# Designing a nanobody against tropomodulin

The target is tropomodulin from Strongyloidea, possibly a single domain of the protein.

Target sequence: MNENRIISWEEAERILMDTSSAPVKSSLPEQVRPTEPDNDTDVDQCIQKLLDNDPHLKEINLNNMKRTPIPQIRRLLEAMAYNEHCERLSLANMGLYDNDIAVLLTVIEMNTALRKLNLETNYLSGDFFAKLFRAALV

Starting nanobody, numbered sequentially along the chain: QVQLVESGGGLVQPGRSLRLSCAASGYTISGSITAWYRQAPGKQRELVASIFFSGLTNYADSVKGRFTISRDNGKNTVYLQMNSLKPEDTAVYYCNVNRKGYWGQGTQVTVSS

Co-folded model of the target and the binder:
Amino acid sequence: MNENRIISWEEAERILMDTSSAPVKSSLPEQVRPTEPDNDTDVDQCIQKLLDNDPHLKEINLNNMKRTPIPQIRRLLEAMAYNEHCERLSLANMGLYDNDIAVLLTVIEMNTALRKLNLETNYLSGDFFAKLFRAALV
Amino acid sequence: QVQLVESGGGLVQPGRSLRLSCAASGYTISGSITAWYRQAPGKQRELVASIFFSGLTNYADSVKGRFTISRDNGKNTVYLQMNSLKPEDTAVYYCNVNRKGYWGQGTQVTVSS
């Protein structure tokens, strides 16, 4: 029904499994991080491009950006709501809890372009993912 | 039952201003994304302005600098201040919550010399 409006089922299942198996709060990934460079994506620039509906912004990667203020993450998520071009959003390993990104549930109902959403290695509950999947099917 | 009621439309001369209101009942707009759309005869409905949960706003290019969306959470009401009106702004203006959610019945704005 909503392939263009829905996160890939394979992606969603992987996110759910990773979150359910990982997040006792002390279970942030212990995997080798020295081989991954720190991510320094300009979040404010992404927000502006999303609001401007820039057809060239297809992917946003905020993985590992744990110091990003929660209000800024929320503004980025809100900016996705009417965006028609960004197909992939990655928010892995950002120390996020359900309440930090609750706005995502509304945004996913509204957005028509996003195909892949990576929320790995956060502190999101199974209840949040159930709500997220329901929102994606609307 | 959710209702969105637009008001404030009318006939005005080019260069003048109007303020549209959208009063919501049965739904709290402070926790939502609210937008104004417009539809001129024979044209597709277009997004004019949006205001997000955080207060972030966005505007169509054709109205930037002339229109301002705002929200009064105490009155559960969203406004569209429309300045420097042009004949091209003539349309029915609709209030919307969460894109797929709730729509008002619309208020007519006519800009004519």
């Amino acid at each position: 029904m909503n392939e263009n409006r829905i996160i890939s089922w394979e992606e969603a299942e992987r996110i759910l499994m990773d979150t359910s198996s990982a997040p006792v709060k002390s279970s942030l990934p212990e995997q080798v991080r020295p081989t991954e460079p720190d991510n320094d994506t300009d979040v404010d620039q992404c927000i502006q491009k999303l609001l401007d509906n820039d057809p060239h912004l297809k992917e946003i990667n905020l993985n590992n950006m744990k110091r990003t203020p929660i209000p800024q993450i929320r503004r980025l998520l809100e900016a996705m709501a009417y965006n028609e071009h960004c197909e992939r959003l990655s928010l892995a390993n950002m120390g996020l809890y359900d309440n930090d990104i609750a706005v995502l549930l509304t945004v996913i109902e509204m957005n028509t372009a996003l195909r892949k959403l990576n929320l790995e290695t956060n502190y999101l509950s199974g209840d949040f993912f159930a709500k997220l999947f329901r929102a994606a099917l609307v | 039952q959710v209702q969105l009621v637009e008001s404030g439309g009318g006939l005005v001369q080019p260069g003048r201003s109007l303020r549209l209101s959208c009063a919501a009942s049965g739904y709290t707009i402070s926790g939502s994304i609210t937008a104004w759309y417009r539809q001129a005869p024979g044209k597709q409905r277009e997004l004019v302005a949006s205001i997000f949960f955080s207060g972030l706003t966005n505007y169509a290019d054709s109205v930037k600098g002339r229109f301002t969306i705002s929200r009064d959470n105490g009155k559960n009401t969203v406004y569209l201040q429309m300045n420097s009106l042009k004949p091209e702004d003539t349309a029915v203006y609709y209030c919307n919550v969460n894109r797929k959610g709730y729509w008002g019945q619309g208020t007519q704005v006519t800009v004519s010399s």

Every structure and binding outcome described here comes from computational prediction, not measurement.

## 1. Ile33Pro

Ile33, in the nanobody's CDR1, rests against the target's Tyr82 and Met110. With proline there, predicted affinity falls, and the starting design remains the parent, the design on which the next variant is built.

Pro33 reaches only Met110, and the binder's Arg99 loses its hold on that methionine. Proline's ring probably covers this hydrophobic patch less well and may distort the backbone.

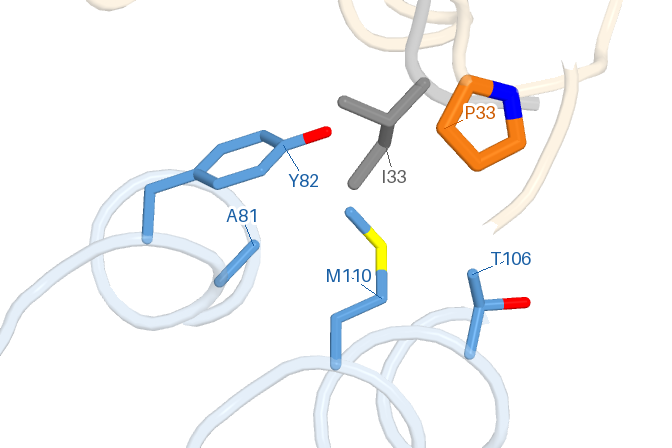
Ile33Pro near Tyr82 and Met110, with the old side chain gray, the new one orange and target residues blue. Throughout, dashed lines are the polar contacts of just the one model drawn; the text follows the consensus of the predictions, so the two can differ.

## 2. Ile33Val and Ser50Thr

This variant shortens Ile33 and adds a methyl group to CDR2's Ser50, which also touches the target's Tyr82. It is predicted to bind better and becomes the parent.

Both positions keep their partners, while the binder's Arg99 gains a hydrogen bond to the target's Ala81 backbone and a salt bridge with Glu84. The two small, branched side chains may fit more snugly around Tyr82, though neither can be credited alone.

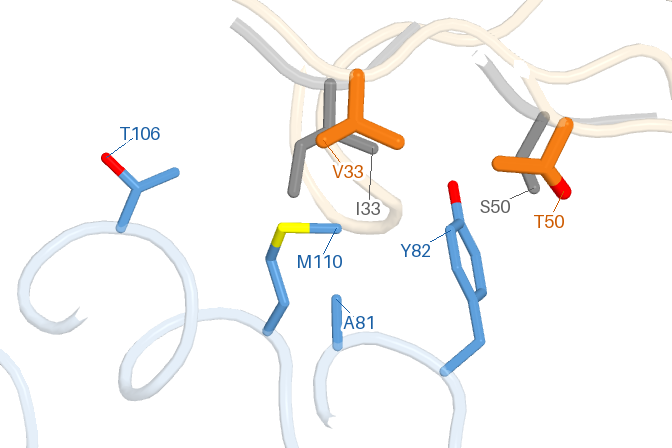
Ile33Val and Ser50Thr, with target residues Ala81, Tyr82, Thr106 and Met110.

## 3. Leu56Met

Leu56 in CDR2 contacts the target's Leu51. The methionine variant ranks higher and is carried forward.

Met56 keeps that contact and extends to the target's Arg75 and Ala79. Its longer, flexible chain seems to reach helical surface that branched leucine leaves uncovered.

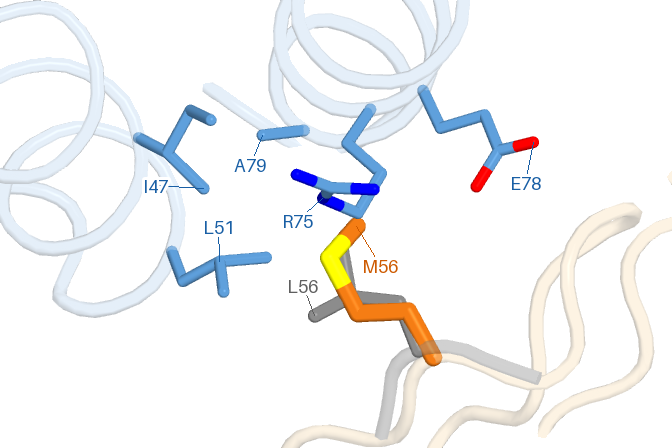
Leu56Met among target residues Ile47, Leu51, Arg75, Glu78 and Ala79.

## 4. Arg99Gly

Arg99 in CDR3 lies against the target's Tyr82 and Met110 and hydrogen-bonds to the backbone of Ala81 and Met110. Glycine makes a poorer predicted binder, so arginine stays.

Gly99 has no lasting contact with the target. The position probably benefits from a long side chain that offers both a hydrocarbon stem for packing and a tip that donates hydrogen bonds.

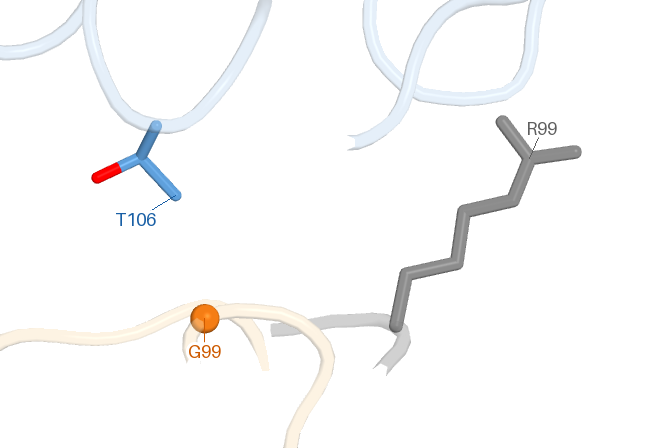
Arg99Gly near the target's Thr106, with the old binder overlaid on the new pose.

## 5. Asn58Arg

CDR2's Asn58 touches the target's Leu51 and hydrogen-bonds to its backbone. Predicted affinity falls sharply with arginine, and the parent is unchanged.

Arg58 still touches Leu51 and forms a salt bridge with the target's Asp52, but the backbone hydrogen bond is gone. A short amide likely fixes the binder more precisely than a flexible, exposed charge pair does.

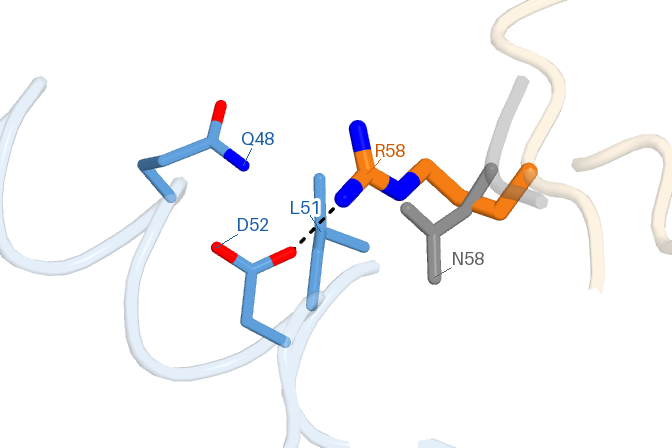
Asn58Arg beside target residues Gln48, Leu51 and Asp52.

## 6. Phe53Leu

In the parent, Phe53 of CDR2 contacts the target's Glu78, Val103 and Thr106. Leucine is predicted to bind better, making this variant the new parent.

Leu53 packs only against Val103, but its backbone now hydrogen-bonds to Glu78. The smaller side chain may let the loop settle closer while keeping a hydrophobic contact.

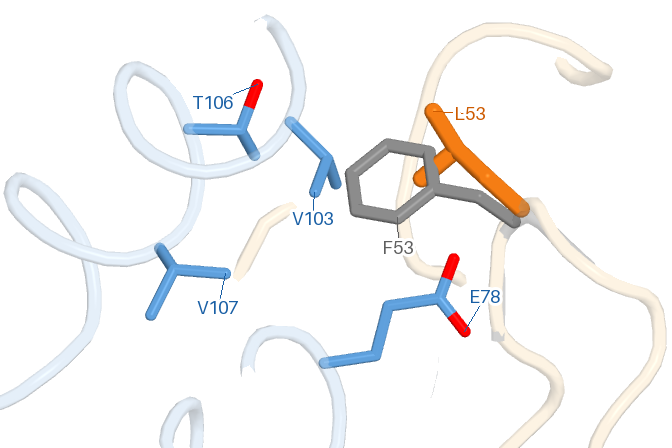
Phe53Leu with target residues Glu78, Val103, Thr106 and Val107.

## 7. Ser32Tyr

Ser32 in CDR1 makes no consistent contact with the target. Tyrosine leaves predicted affinity about the same and is not adopted.

Tyr32 finds no partner either, which suggests that bulk added here misses the interface despite being next to the binder's Val33.

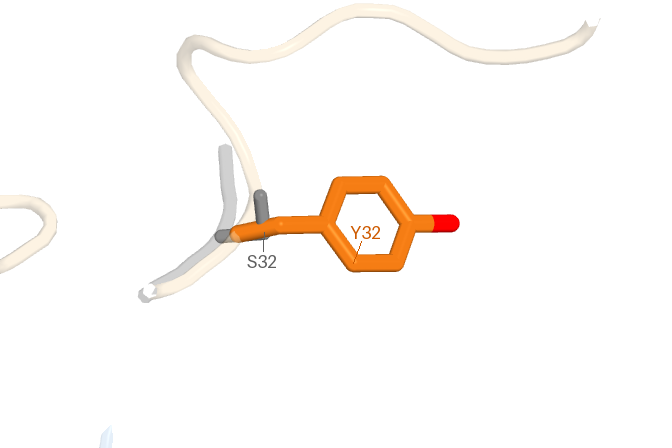
Ser32Tyr, with no target residue near enough to draw.

## 8. Phe52Leu and Lys100Arg

Phe52 in CDR2 packs against the target's Leu51, Glu78 and Tyr82, while Lys100 in CDR3 hydrogen-bonds to the backbone of Glu109. The double variant ranks far lower and is dropped.

Leu52 loses Tyr82, and Arg100 gives up the hydrogen bond and sits near the target's like-charged Arg5. Other contacts shift too: the binder's Val33 leaves Met110 for Glu78 and Ala81, Leu47 loses Tyr82, and Leu53 loses Val103. Lost aromatic packing and charge repulsion are both plausible causes, which this variant cannot separate.

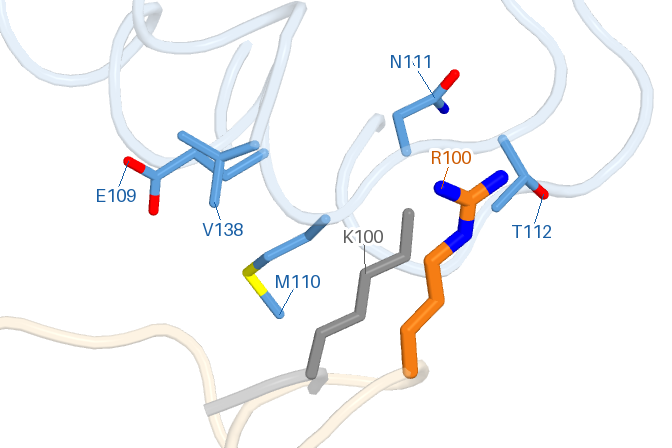
Lys100Arg near target residues Glu109, Met110, Asn111, Thr112 and Val138.

## 9. Leu53Ala and Asn98Thr

The binder's Leu53 touches the target's Val103 and bonds to Glu78 through its backbone, and CDR3's Asn98 touches Met110. Replacing both gives a much poorer predicted binder, so the parent stands.

Ala53 keeps the hydrogen bond but cannot reach Val103. Thr98 contacts both Tyr82 and Met110, yet neighboring Arg99 loses its backbone hydrogen bonds to the target and its packing on Tyr82. Threonine may crowd the arginine, and the shortened side chain at 53 may also contribute.

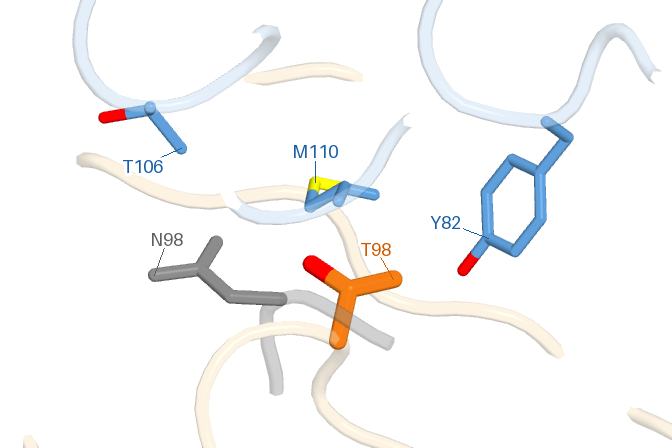
Asn98Thr with target residues Tyr82, Thr106 and Met110.

## 10. Phe52His

Here the binder's Phe52, which spans the target's Leu51, Glu78 and Tyr82, becomes histidine. The variant is predicted to bind much worse and is set aside.

His52 hydrogen-bonds to the Glu78 backbone but loses Tyr82, which picks up contacts with the binder's Ala35, Tyr37 and Asn96. The binder's Leu53 lets go of Glu78 and Val103, and Asn98 of Met110. A smaller, more polar ring apparently cannot hold the original arrangement.

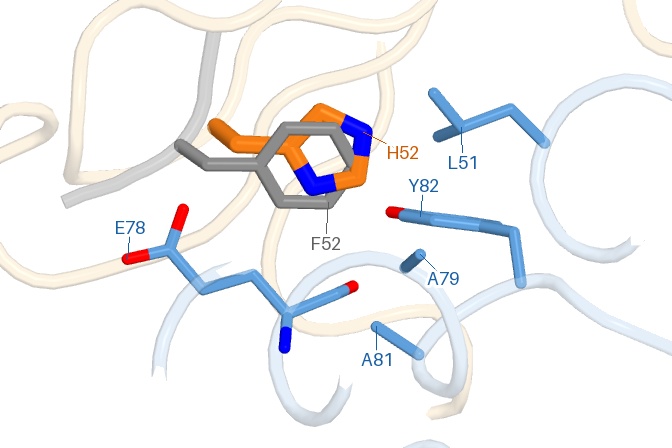
Phe52His among target residues Leu51, Glu78, Ala79, Ala81 and Tyr82.

## 11. Leu53Asp and Ser54Arg

Both of these CDR2 residues hydrogen-bond to the target's Glu78, Leu53 through its backbone and Ser54 through backbone and side chain. Leu53 also touches Val103. With the two charged replacements, predicted affinity falls steeply, and neither is kept.

The complex has no reliable modelled arrangement, so any explanation is tentative. Aspartate would put negative charge near Glu78 and hydrophobic Val103, while arginine would remove serine's close-fitting hydroxyl.

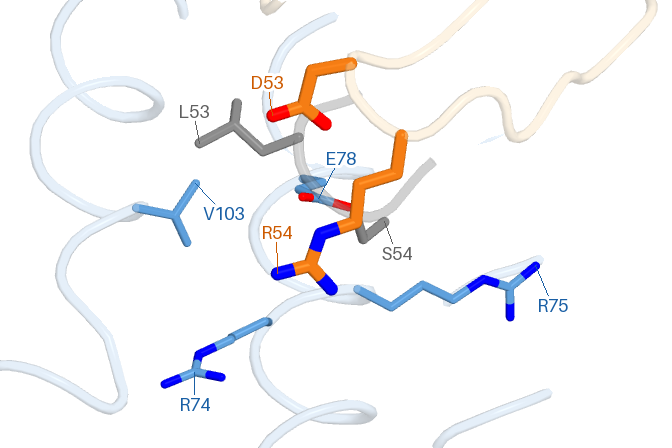
Leu53Asp and Ser54Arg near target residues Arg74, Arg75, Glu78 and Val103.

## 12. Val33Ala

The binder's Val33 sits against the target's Tyr82 and Met110. Trimmed to alanine, the design ranks far lower, and valine is retained.

Ala33 only grazes those residues, and the binder's Leu53 slips off Val103. Together with the proline variant, this suggests that the patch needs a branched hydrophobic side chain large enough to meet both partners.

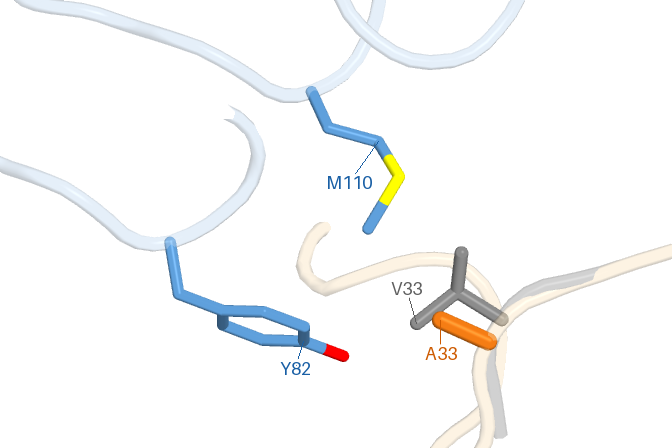
Val33Ala beside the target's Tyr82 and Met110.

## 13. Thr50Asn

Thr50 in CDR2 packs against the target's Tyr82. Asparagine is predicted to bind worse, leaving the parent in place.

Asn50 still touches Tyr82, so the contacts do not explain the loss. Its larger, more polar amide may suit the ring less well than compact threonine.

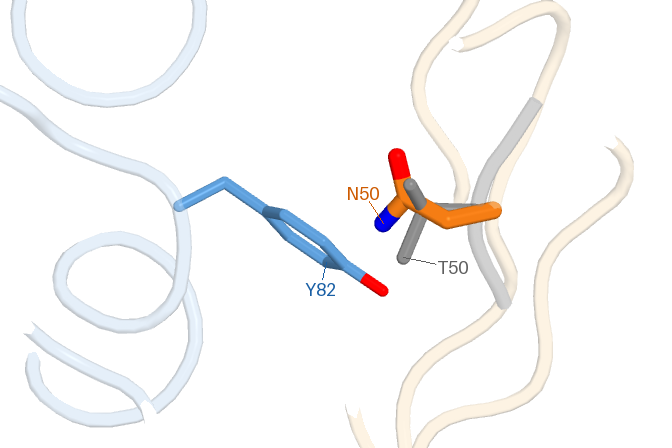
Thr50Asn next to the target's Tyr82.

## 14. Phe52Leu

This time leucine replaces the binder's Phe52, the partner of the target's Leu51, Glu78 and Tyr82, with no second substitution. The result is a far poorer predicted binder, and it is discarded.

Leu52 holds only Glu78. The binder's Val33 again shifts toward Glu78 and Ala81, Leu47 and Leu53 lose their packing, and Ser54 loses its backbone hydrogen bond. This substitution alone could therefore account for the fall in variant 8. Hydrophobicity seems insufficient without a broad, flat ring.

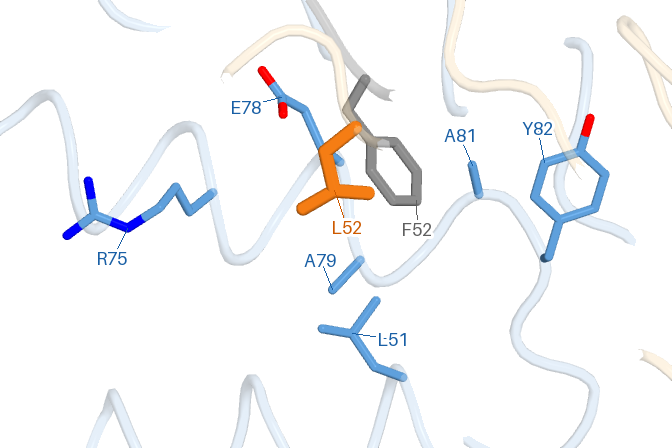
Phe52Leu with target residues Leu51, Arg75, Glu78, Ala79, Ala81 and Tyr82.

## 15. Phe52Tyr and Arg99Lys

The binder's Phe52 bridges the target's Leu51, Glu78 and Tyr82, while Arg99 packs on Tyr82 and Met110 and bonds to the Ala81 and Met110 backbone. Predicted affinity rises with the pair of substitutions, and this variant becomes the parent.

Tyr52 preserves the ring's contacts. Lys99 keeps the packing and the Met110 hydrogen bond, though not the bond to Ala81. Both retain the chemistry their sites appear to need, but the contacts reveal neither the reason for the gain nor which substitution supplies it.

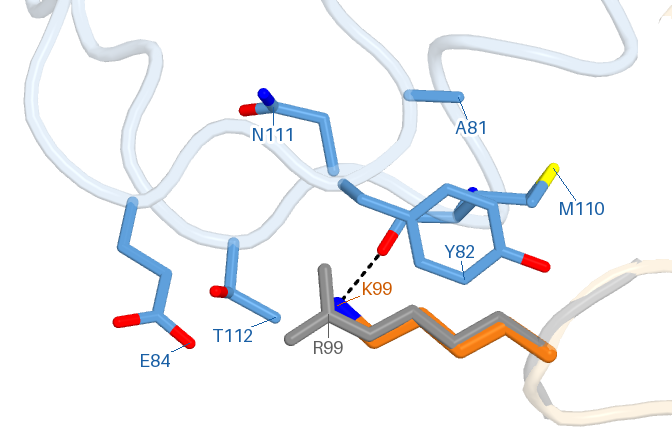
Arg99Lys near target residues Ala81, Tyr82, Glu84 and Met110.

## 16. Thr50Leu and Asn98Leu

The binder's Thr50 rests on the target's Tyr82, and Asn98 now only brushes Thr106 and Met110. With leucine at both positions, the variant is predicted to bind far worse and is not kept.

No dependable binding pose emerges. Extra bulk could crowd the Tyr82 and Met110 patch from either position, but that remains a guess.

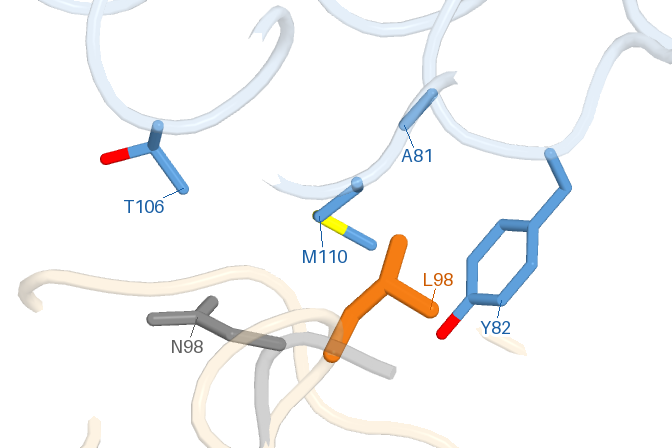
Asn98Leu overlaid on the parent's pose, with target residues Ala81, Tyr82, Thr106 and Met110.

## The final design and what the target favors

Variant 15 is the best design overall, carrying Ile33Val, Ser50Thr, Phe52Tyr, Phe53Leu, Leu56Met and Arg99Lys. It is predicted to bind far better than the starting nanobody, with a confidently modelled interface.

Final sequence: QVQLVESGGGLVQPGRSLRLSCAASGYTISGSVTAWYRQAPGKQRELVATIYLSGMTNYADSVKGRFTISRDNGKNTVYLQMNSLKPEDTAVYYCNVNKKGYWGQGTQVTVSS

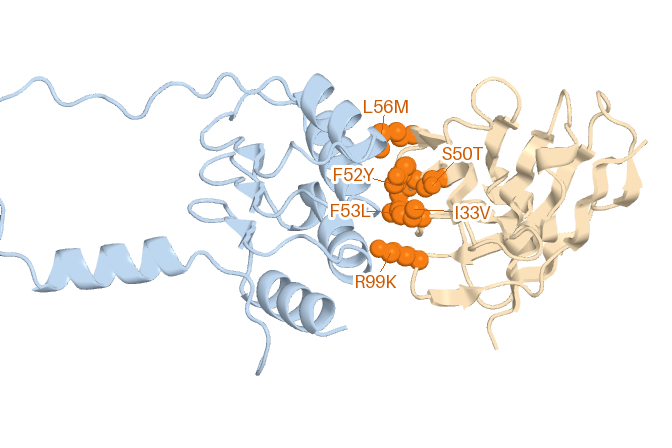
The final complex, with the target pale blue, the binder pale orange and side chains that differ from the start as orange spheres.

The predictions favor a binder that surrounds the target's loop residue Tyr82 and covers nearby Met110. That means a branched hydrophobic residue such as valine at binder position 33, compact threonine at 50, framework Leu47 alongside, and a long, positively charged side chain at 99. Position 52 is especially sensitive, favoring phenylalanine or tyrosine to span Tyr82, Leu51 and Glu78.

Along the target's helices, the predictions favor leucine at 53 against Val103 and methionine at 56 across Leu51, Arg75, Glu78 and Ala79. Hydrogen bonds complete the modelled interface, from the binder's Ser54 to Glu78, Asn58 to the Leu51 backbone, and Lys100 to the backbone of Glu109 and Val138.

They disfavor proline or alanine at 33, asparagine at 50, leucine or histidine at 52, and glycine at 99. Charges at 53 and 54, and leucines at 50 and 98, also fare poorly, though each was tried only as a pair. At 58, the predictions favor keeping a short hydrogen bond to the target's backbone over trading it for a salt bridge.